The surface covered by this nanobody combines a helix, nearby loops and a strand edge, with hydrophobic side chains flanked by charged ones. It belongs to an IraD/Gp25-like domain-containing protein from Actinomycetota. All structures and effects on binding described here are inferred by computation, not observed in experiments.

Target sequence: MAFQKSRKLYLVPSTFGDEYDPDFAPQPSSLEELPDIEPWLKRFVVNLLEIWIGQRAPQQLSRWCHRAIYQELVRKIGSISTLPRVRKIYRSQPIEGVEEVTVTLRFGDRIRSLVLRFEGVDKRWLCTELFLI

Starting nanobody: QVQLQESGGGLVQAGDSLRLSCTTSGSTSDIFAMGWFRQAPGEEREFGASITSGGYTYYADSVKGRFTISRDNAKNTVYLQMNSLKAEDTAVYYCAASDFLYLGDIDGYDYWGQGTQVTVSS

This is the structural model for those sequences.
């Protein structure tokens, strides 16, 4: 889904400047054109964590991440040693075709939050925010 | 849409070994993990062991060191090798499948087999 609302004005994709072509900014894809988000996000998270523990090649997610997010993902390879346990998944859809997801994860005796944003563009979900806090 | 079939249960003596099998069929593309749970008479179903599609294993403390979970992806089968069996291992053993990182959390398993009885006599 292509989206350029309050939070994504900083995303300036355009063949001619974004302020001159706000209509060229990615538009929300129809939900019918996108995979069902819940199974997709679960697979993305599993693959991401397998990449971070060094068991999966990071290139398997490169098509599903904004370039800057992919670089951040790669920087964290090896930063965890075991798969965490999911505690809870929080999802919100601020607009059609945008999913904001928080997965609370237990790493032994510590709880951390994996915070993600997915935007539906070009008939696929694309990760545009990724934080482990 | 996913169907699970356990086999290999039976009656054994304390100290014996037994191997359970669980075969999956149907749409398995979204299955991340397979697990074994057990339910003794009058008790709630409890976690035993699980294995992820990538081979990562988890065990309940009560079976760690005695049980080994493994999988054969070519046969869509997960095995539970149970060694040094004790009377308290007597239970119906259930195979289960999950689409996420729920490990031993029973609420994260959406697909269940019918169960196979394991009875350990002393």
């Amino acid at each position: 889904m292509a989206f350029q609302k309050s939070r994504k004005l900083y995303l300036v994709p355009s063949t001619f400047g974004d302020e001159y072509d706000p209509d060229f900014a990615p538009q929300p894809s129809s939900l019918e054109e996108l995979p069902d988000i819940e199974p997709w996000l679960k697979r993305f998270v599993v693959n991401l964590l397998e990449i971070w523990i060094g068991q999966r090649a990071p290139q398997q997610l490169s098509r599903w991440c904004h370039r800057a997010i992919y670089q951040e993902l790669v920087r964290k390879i090896g930063s965890i040693s075991t798969l965490p346990r999911v505690r809870k998944i929080y999802r919100s859809q601020p607009i059609e075709g945008v999913e904001e997801v928080t997965v609370t994860l237990r790493f032994g005796d510590r709880i951390r939050s994996l915070v993600l944003r997915f935007e539906g563009v070009d008939k696929r979900w694309l990760c545009t925010e990724l934080f482990l806090i | 849409q996913v169907q699970l079939q356990e086999s290999g249960g039976g009656l054994v003596q304390a100290g014996d070994s037994l191997r359970l099998s669980c075969t999956t069929s149907g749409s398995t593309s979204d299955i991340f993990a397979m697990g074994w749970f057990r339910q003794a008479p009058g008790e709630e179903r409890e976690f035993g062991a699980s294995i992820t599609s990538g081979g990562y294993t988890y065990y309940a403390d009560s079976v760690k060191g005695r049980f080994t979970i493994s999988r054969d992806n070519a046969k869509n089968t997960v095995y539970l090798q149970m060694n040094s069996l004790k009377a308290e291992d007597t239970a119906v053993y259930y195979c289960a499948a999950s689409d996420f990182l729920y490990l031993g959390d029973i609420d994260g398993y959406d697909y269940w087999g019918q169960g196979t009885q394991v009875t350990v006599s002393s």

Residues are numbered sequentially along each chain, not by an antibody scheme. Each trial makes one mutation in the template, meaning the best binder so far.

What does Leu103Ile do in the binder's CDR3 loop? Predicted binding is greatly reduced. Leucine and isoleucine both lie against the target's Arg85, so the contacts do not explain the loss, although isoleucine's branching nearer the backbone may suit the loop less well.

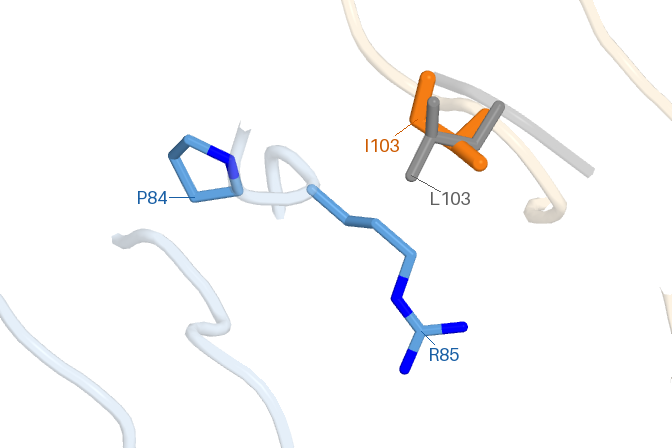
Leu103Ile is shown with the old side chain in gray, the new one in orange, and target residues Pro84 and Arg85 in blue. Each close-up shows one of several predicted models, with close polar atoms joined by dashes; only those that persist from model to model count as bonds in the text.

How does Tyr102Val fare next door? It sharply reduces predicted binding. The tyrosine rests on Val86 in a target strand, whereas the mutant cannot be placed reliably on the target. Valine is hydrophobic, but may be too small to replace the broad ring.

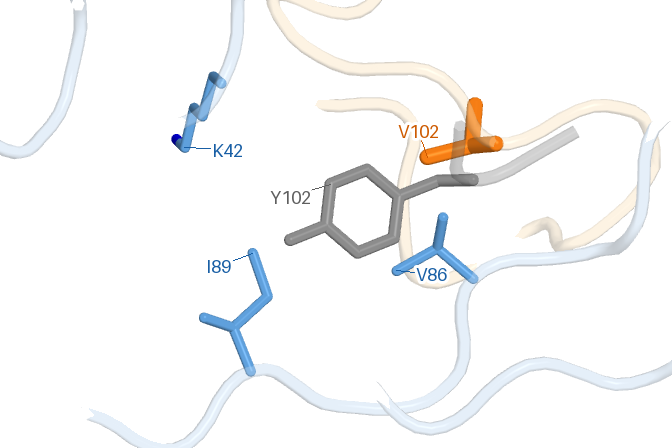
Tyr102Val appears with target residues Lys42, Val86 and Ile89.

What follows from Phe32Gly in CDR1? Predicted binding is reduced by a wide margin. Phe32 covers Val46 on the target helix, and without it the binding arrangement is uncertain. Glycine probably leaves that hydrophobic spot bare and may also loosen the loop.

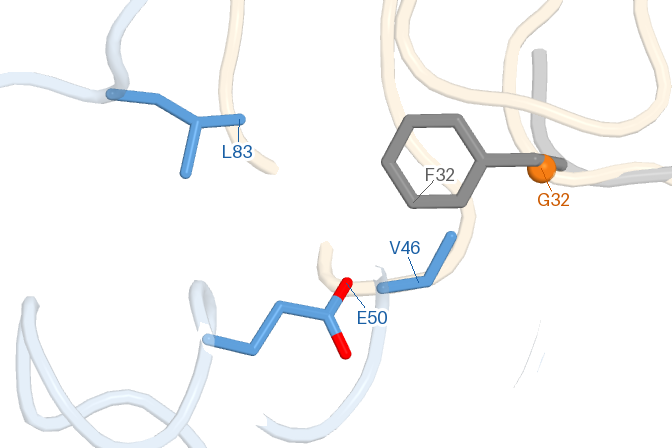
Phe32Gly is drawn beside target residues Val46, Glu50 and Leu83.

How does CDR2 respond to Tyr56Arg? Predicted binding is much reduced. Tyr56 lies against the target's loop residues Thr82 and Leu83, while the arginine version yields no trustworthy complex. A flexible, charged side chain is plausibly a poor substitute for a ring beside leucine.

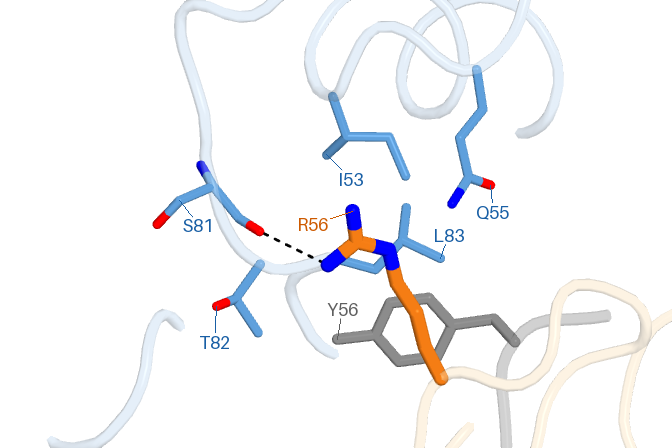
Tyr56Arg is shown among target residues Ile53, Gln55, Thr82 and Leu83.

What about Leu103Arg, back in CDR3? This trial strongly reduces predicted binding. Leucine's contact with the target's Arg85 gives way to an unresolved arrangement. Charge repulsion could contribute, but neutral isoleucine also fares badly, suggesting that leucine's shape matters.

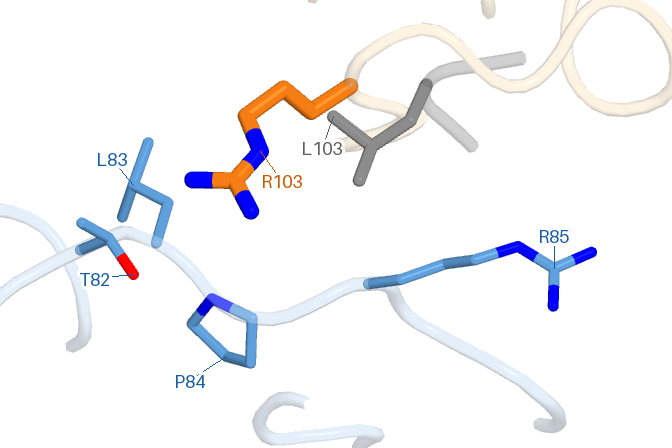
Leu103Arg appears alongside target residues Thr82 through Arg85.

What is the effect of Phe100Ser in the same loop? Predicted binding is greatly reduced. Phe100 sits between the target's helix (Lys42, Val45, Val46) and strand residues (Val86, Ile89). The mutant's placement is unreliable, but a small polar serine would presumably leave this largely hydrophobic pocket unfilled.

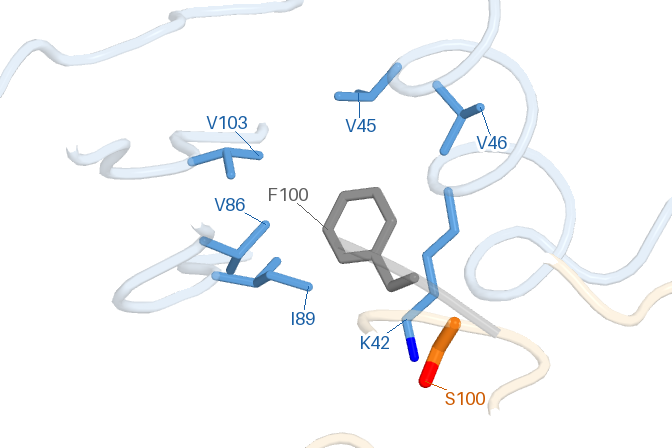
Phe100Ser is laid onto the earlier design's pose, with target residues including Val45, Val46, Val86 and Ile89.

And Phe100Asp? Predicted binding is again heavily reduced, and no dependable arrangement replaces the ring's contacts. Although the target's Lys42 offers a positive charge nearby, burying a carboxylate among valines and isoleucine is likely to be costly.

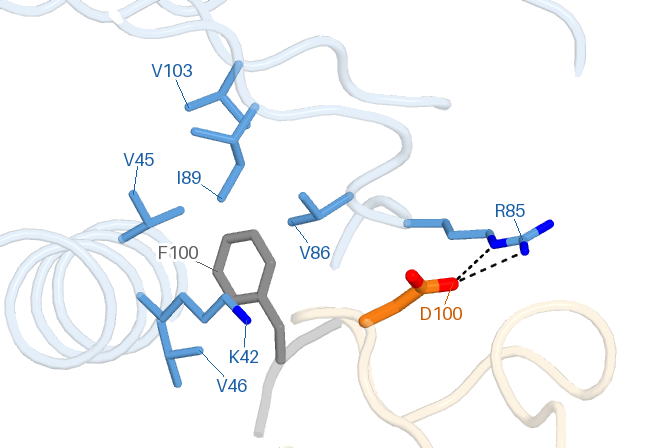
Phe100Asp is surrounded by target residues including Lys42, Val45, Val86 and Ile89.

Where does Tyr102Arg lead? It leads to much reduced predicted binding. Tyrosine contacts the target's Val86, but where arginine would sit is unclear. Taken with the valine result, this suggests that the position favors an aromatic ring.

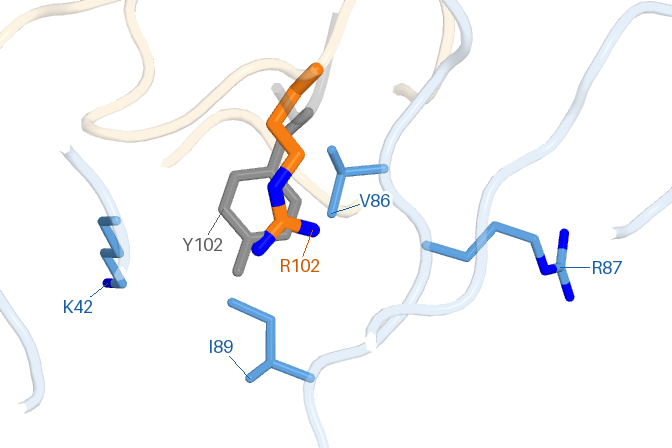
Tyr102Arg is drawn with target residues Lys42, Val86, Arg87 and Ile89.

What happens with Thr52Ser in CDR2? Predicted binding is greatly improved. Both threonine and serine only graze the target's Leu83, so the local contacts offer little explanation. Elsewhere, the binder's Tyr58 gains a contact with the target's Arg85. Removing a methyl group while keeping the hydroxyl may let the loop settle differently. Thr52Ser is carried forward in the template.

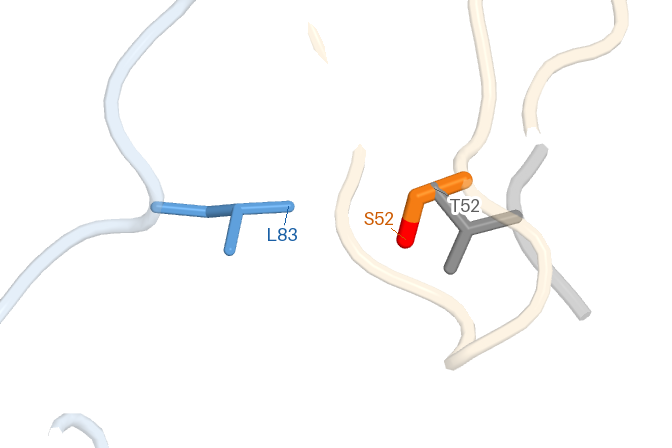
Thr52Ser appears next to target residue Leu83.

How does the new template take Asp30Arg in CDR1? Predicted binding is reduced. Asp30 forms a salt bridge with the target's Arg43, whereas arginine leans on the target's Pro39. That contact apparently does not repay the loss of a complementary charge pair, and Asp30 stays.

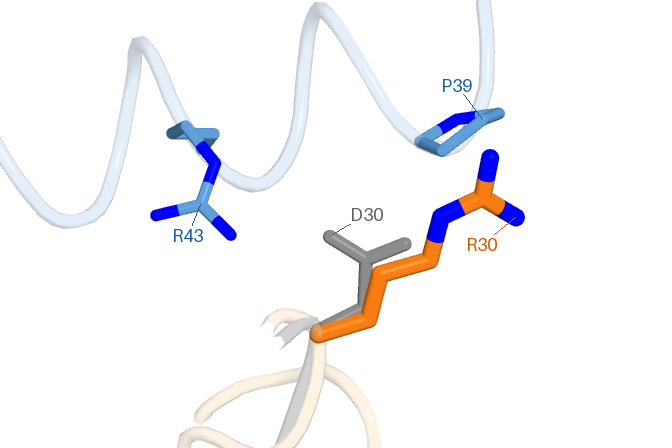
Asp30Arg is shown with target residues Pro39 and Arg43.

What does Gly54Leu bring to CDR2? It leaves predicted binding sharply reduced. Glycine just brushes the target's Glu50 and Gln55, while leucine presses against both. However, the binder's Tyr56 loses contact with target Thr82, and its Tyr58 trades a hydrogen bond to target Arg85 for one to the backbone of target Leu83. The added bulk may shift the loop away from a better fit.

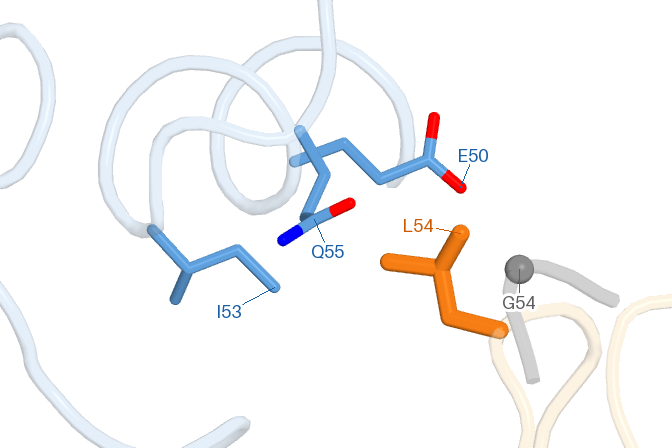
Gly54Leu is drawn near target residues Glu50, Ile53 and Gln55.

How does Phe100Leu compare with the template? Its predicted binding is greatly reduced. The template's ring occupies the same pocket as before and also reaches the target's Val103, but the leucine mutant has no convincing placement. Hydrophobicity alone seems insufficient here, and the ring's size and flatness probably count too.

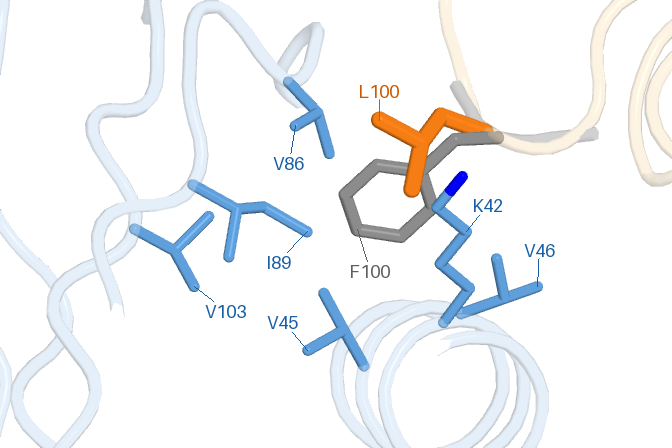
Phe100Leu appears among target residues including Val45, Val86, Ile89 and Val103.

What does Phe100Asp do now that the binder carries Ser52? Predicted binding is severely reduced, as it is on the starting design. With the ring gone from the pocket, the complex is once more uncertain. The gain in CDR2 does not appear to compensate for losing this anchor.

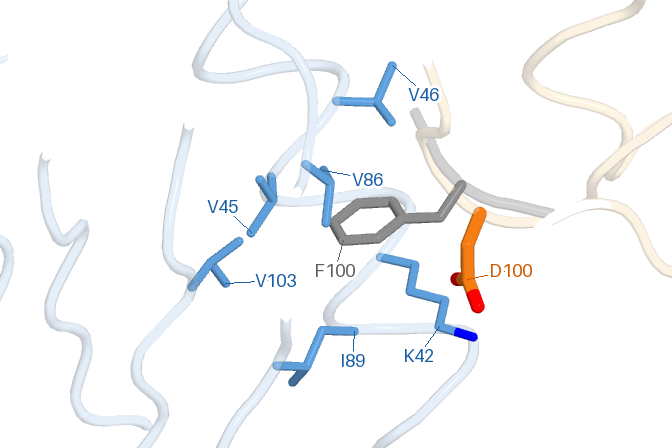
Phe100Asp is overlaid on the earlier design's pose, with target residues including Lys42, Val46, Val86 and Val103.

What comes of Tyr56Phe in CDR2? The mutation strongly reduces predicted binding. Phenylalanine keeps tyrosine's contacts with the target's Thr82 and Leu83 and adds Ile53 and Gln55, so lost packing does not account for the result. Together with the arginine trial, it suggests that both ring and hydroxyl matter, though the hydroxyl's role is unclear.

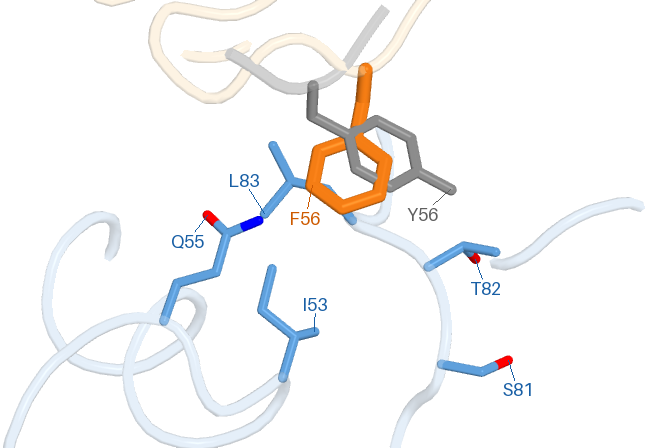
Tyr56Phe is shown beside target residues Ile53, Gln55, Thr82 and Leu83.

How does Phe32Leu play out in CDR1? Predicted binding is improved, and the mutation joins the template. Phenylalanine contacts the target's Arg43 and Val46, while leucine keeps both and adds Lys42. In CDR2, Ser52 and the Gly54 backbone gain hydrogen bonds to target Glu50, and the Tyr56 backbone gains one to target Gln55. Meanwhile, the binder's Tyr58 loses its packing and hydrogen bond with target Arg85, and its Leu101 leaves target Val46. A smaller hydrophobic side chain may let the binder reseat against the helix while still covering it, which glycine cannot do.

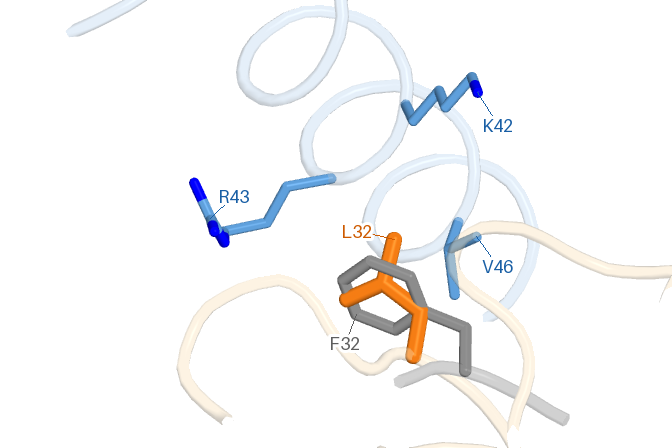
Phe32Leu is drawn with target residues Lys42, Arg43 and Val46.

The best design overall is Thr52Ser + Phe32Leu, with a confidently modelled interface and predicted binding greatly improved over the start.

Final sequence: QVQLQESGGGLVQAGDSLRLSCTTSGSTSDILAMGWFRQAPGEEREFGASISSGGYTYYADSVKGRFTISRDNAKNTVYLQMNSLKAEDTAVYYCAASDFLYLGDIDGYDYWGQGTQVTVSS

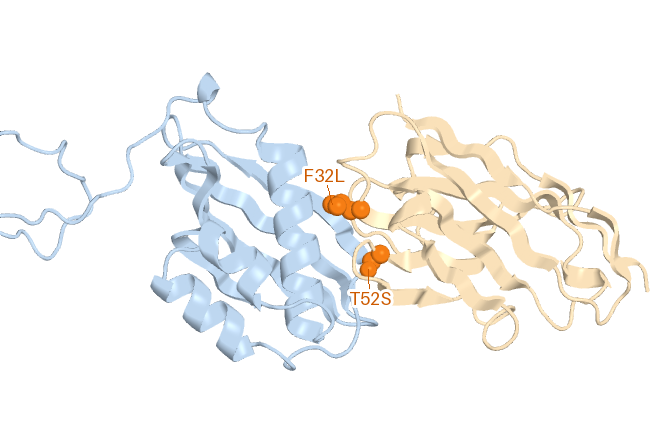
The whole final complex shows the target in pale blue, the binder in pale orange, and the side chains changed by Thr52Ser + Phe32Leu as orange spheres.

What, then, does this target want from a binder? The predictions favor a CDR3 with phenylalanine at 100 filling the hydrophobic pocket, and the Leu101 backbone hydrogen bonded to that of target Val86. Beside them, tyrosine at 102 covers target Val86, and leucine at 103 lies on target Pro84 and Arg85. In CDR1, they favor aspartate at 30 opposite target Arg43 and a medium-sized hydrophobic leucine at 32 against the helix. In CDR2, they favor small residues facing target Glu50, serine at 52 and glycine at 54, with tyrosine at 56 spanning target Ile53, Gln55, Thr82 and Leu83.

They argue against arginine at binder positions 30, 56, 102 or 103, smaller or polar residues at 100, valine at 102, glycine at 32 and bulk at 54. Even the close substitutes Leu103Ile and Tyr56Phe are predicted to be costly, despite keeping their contacts.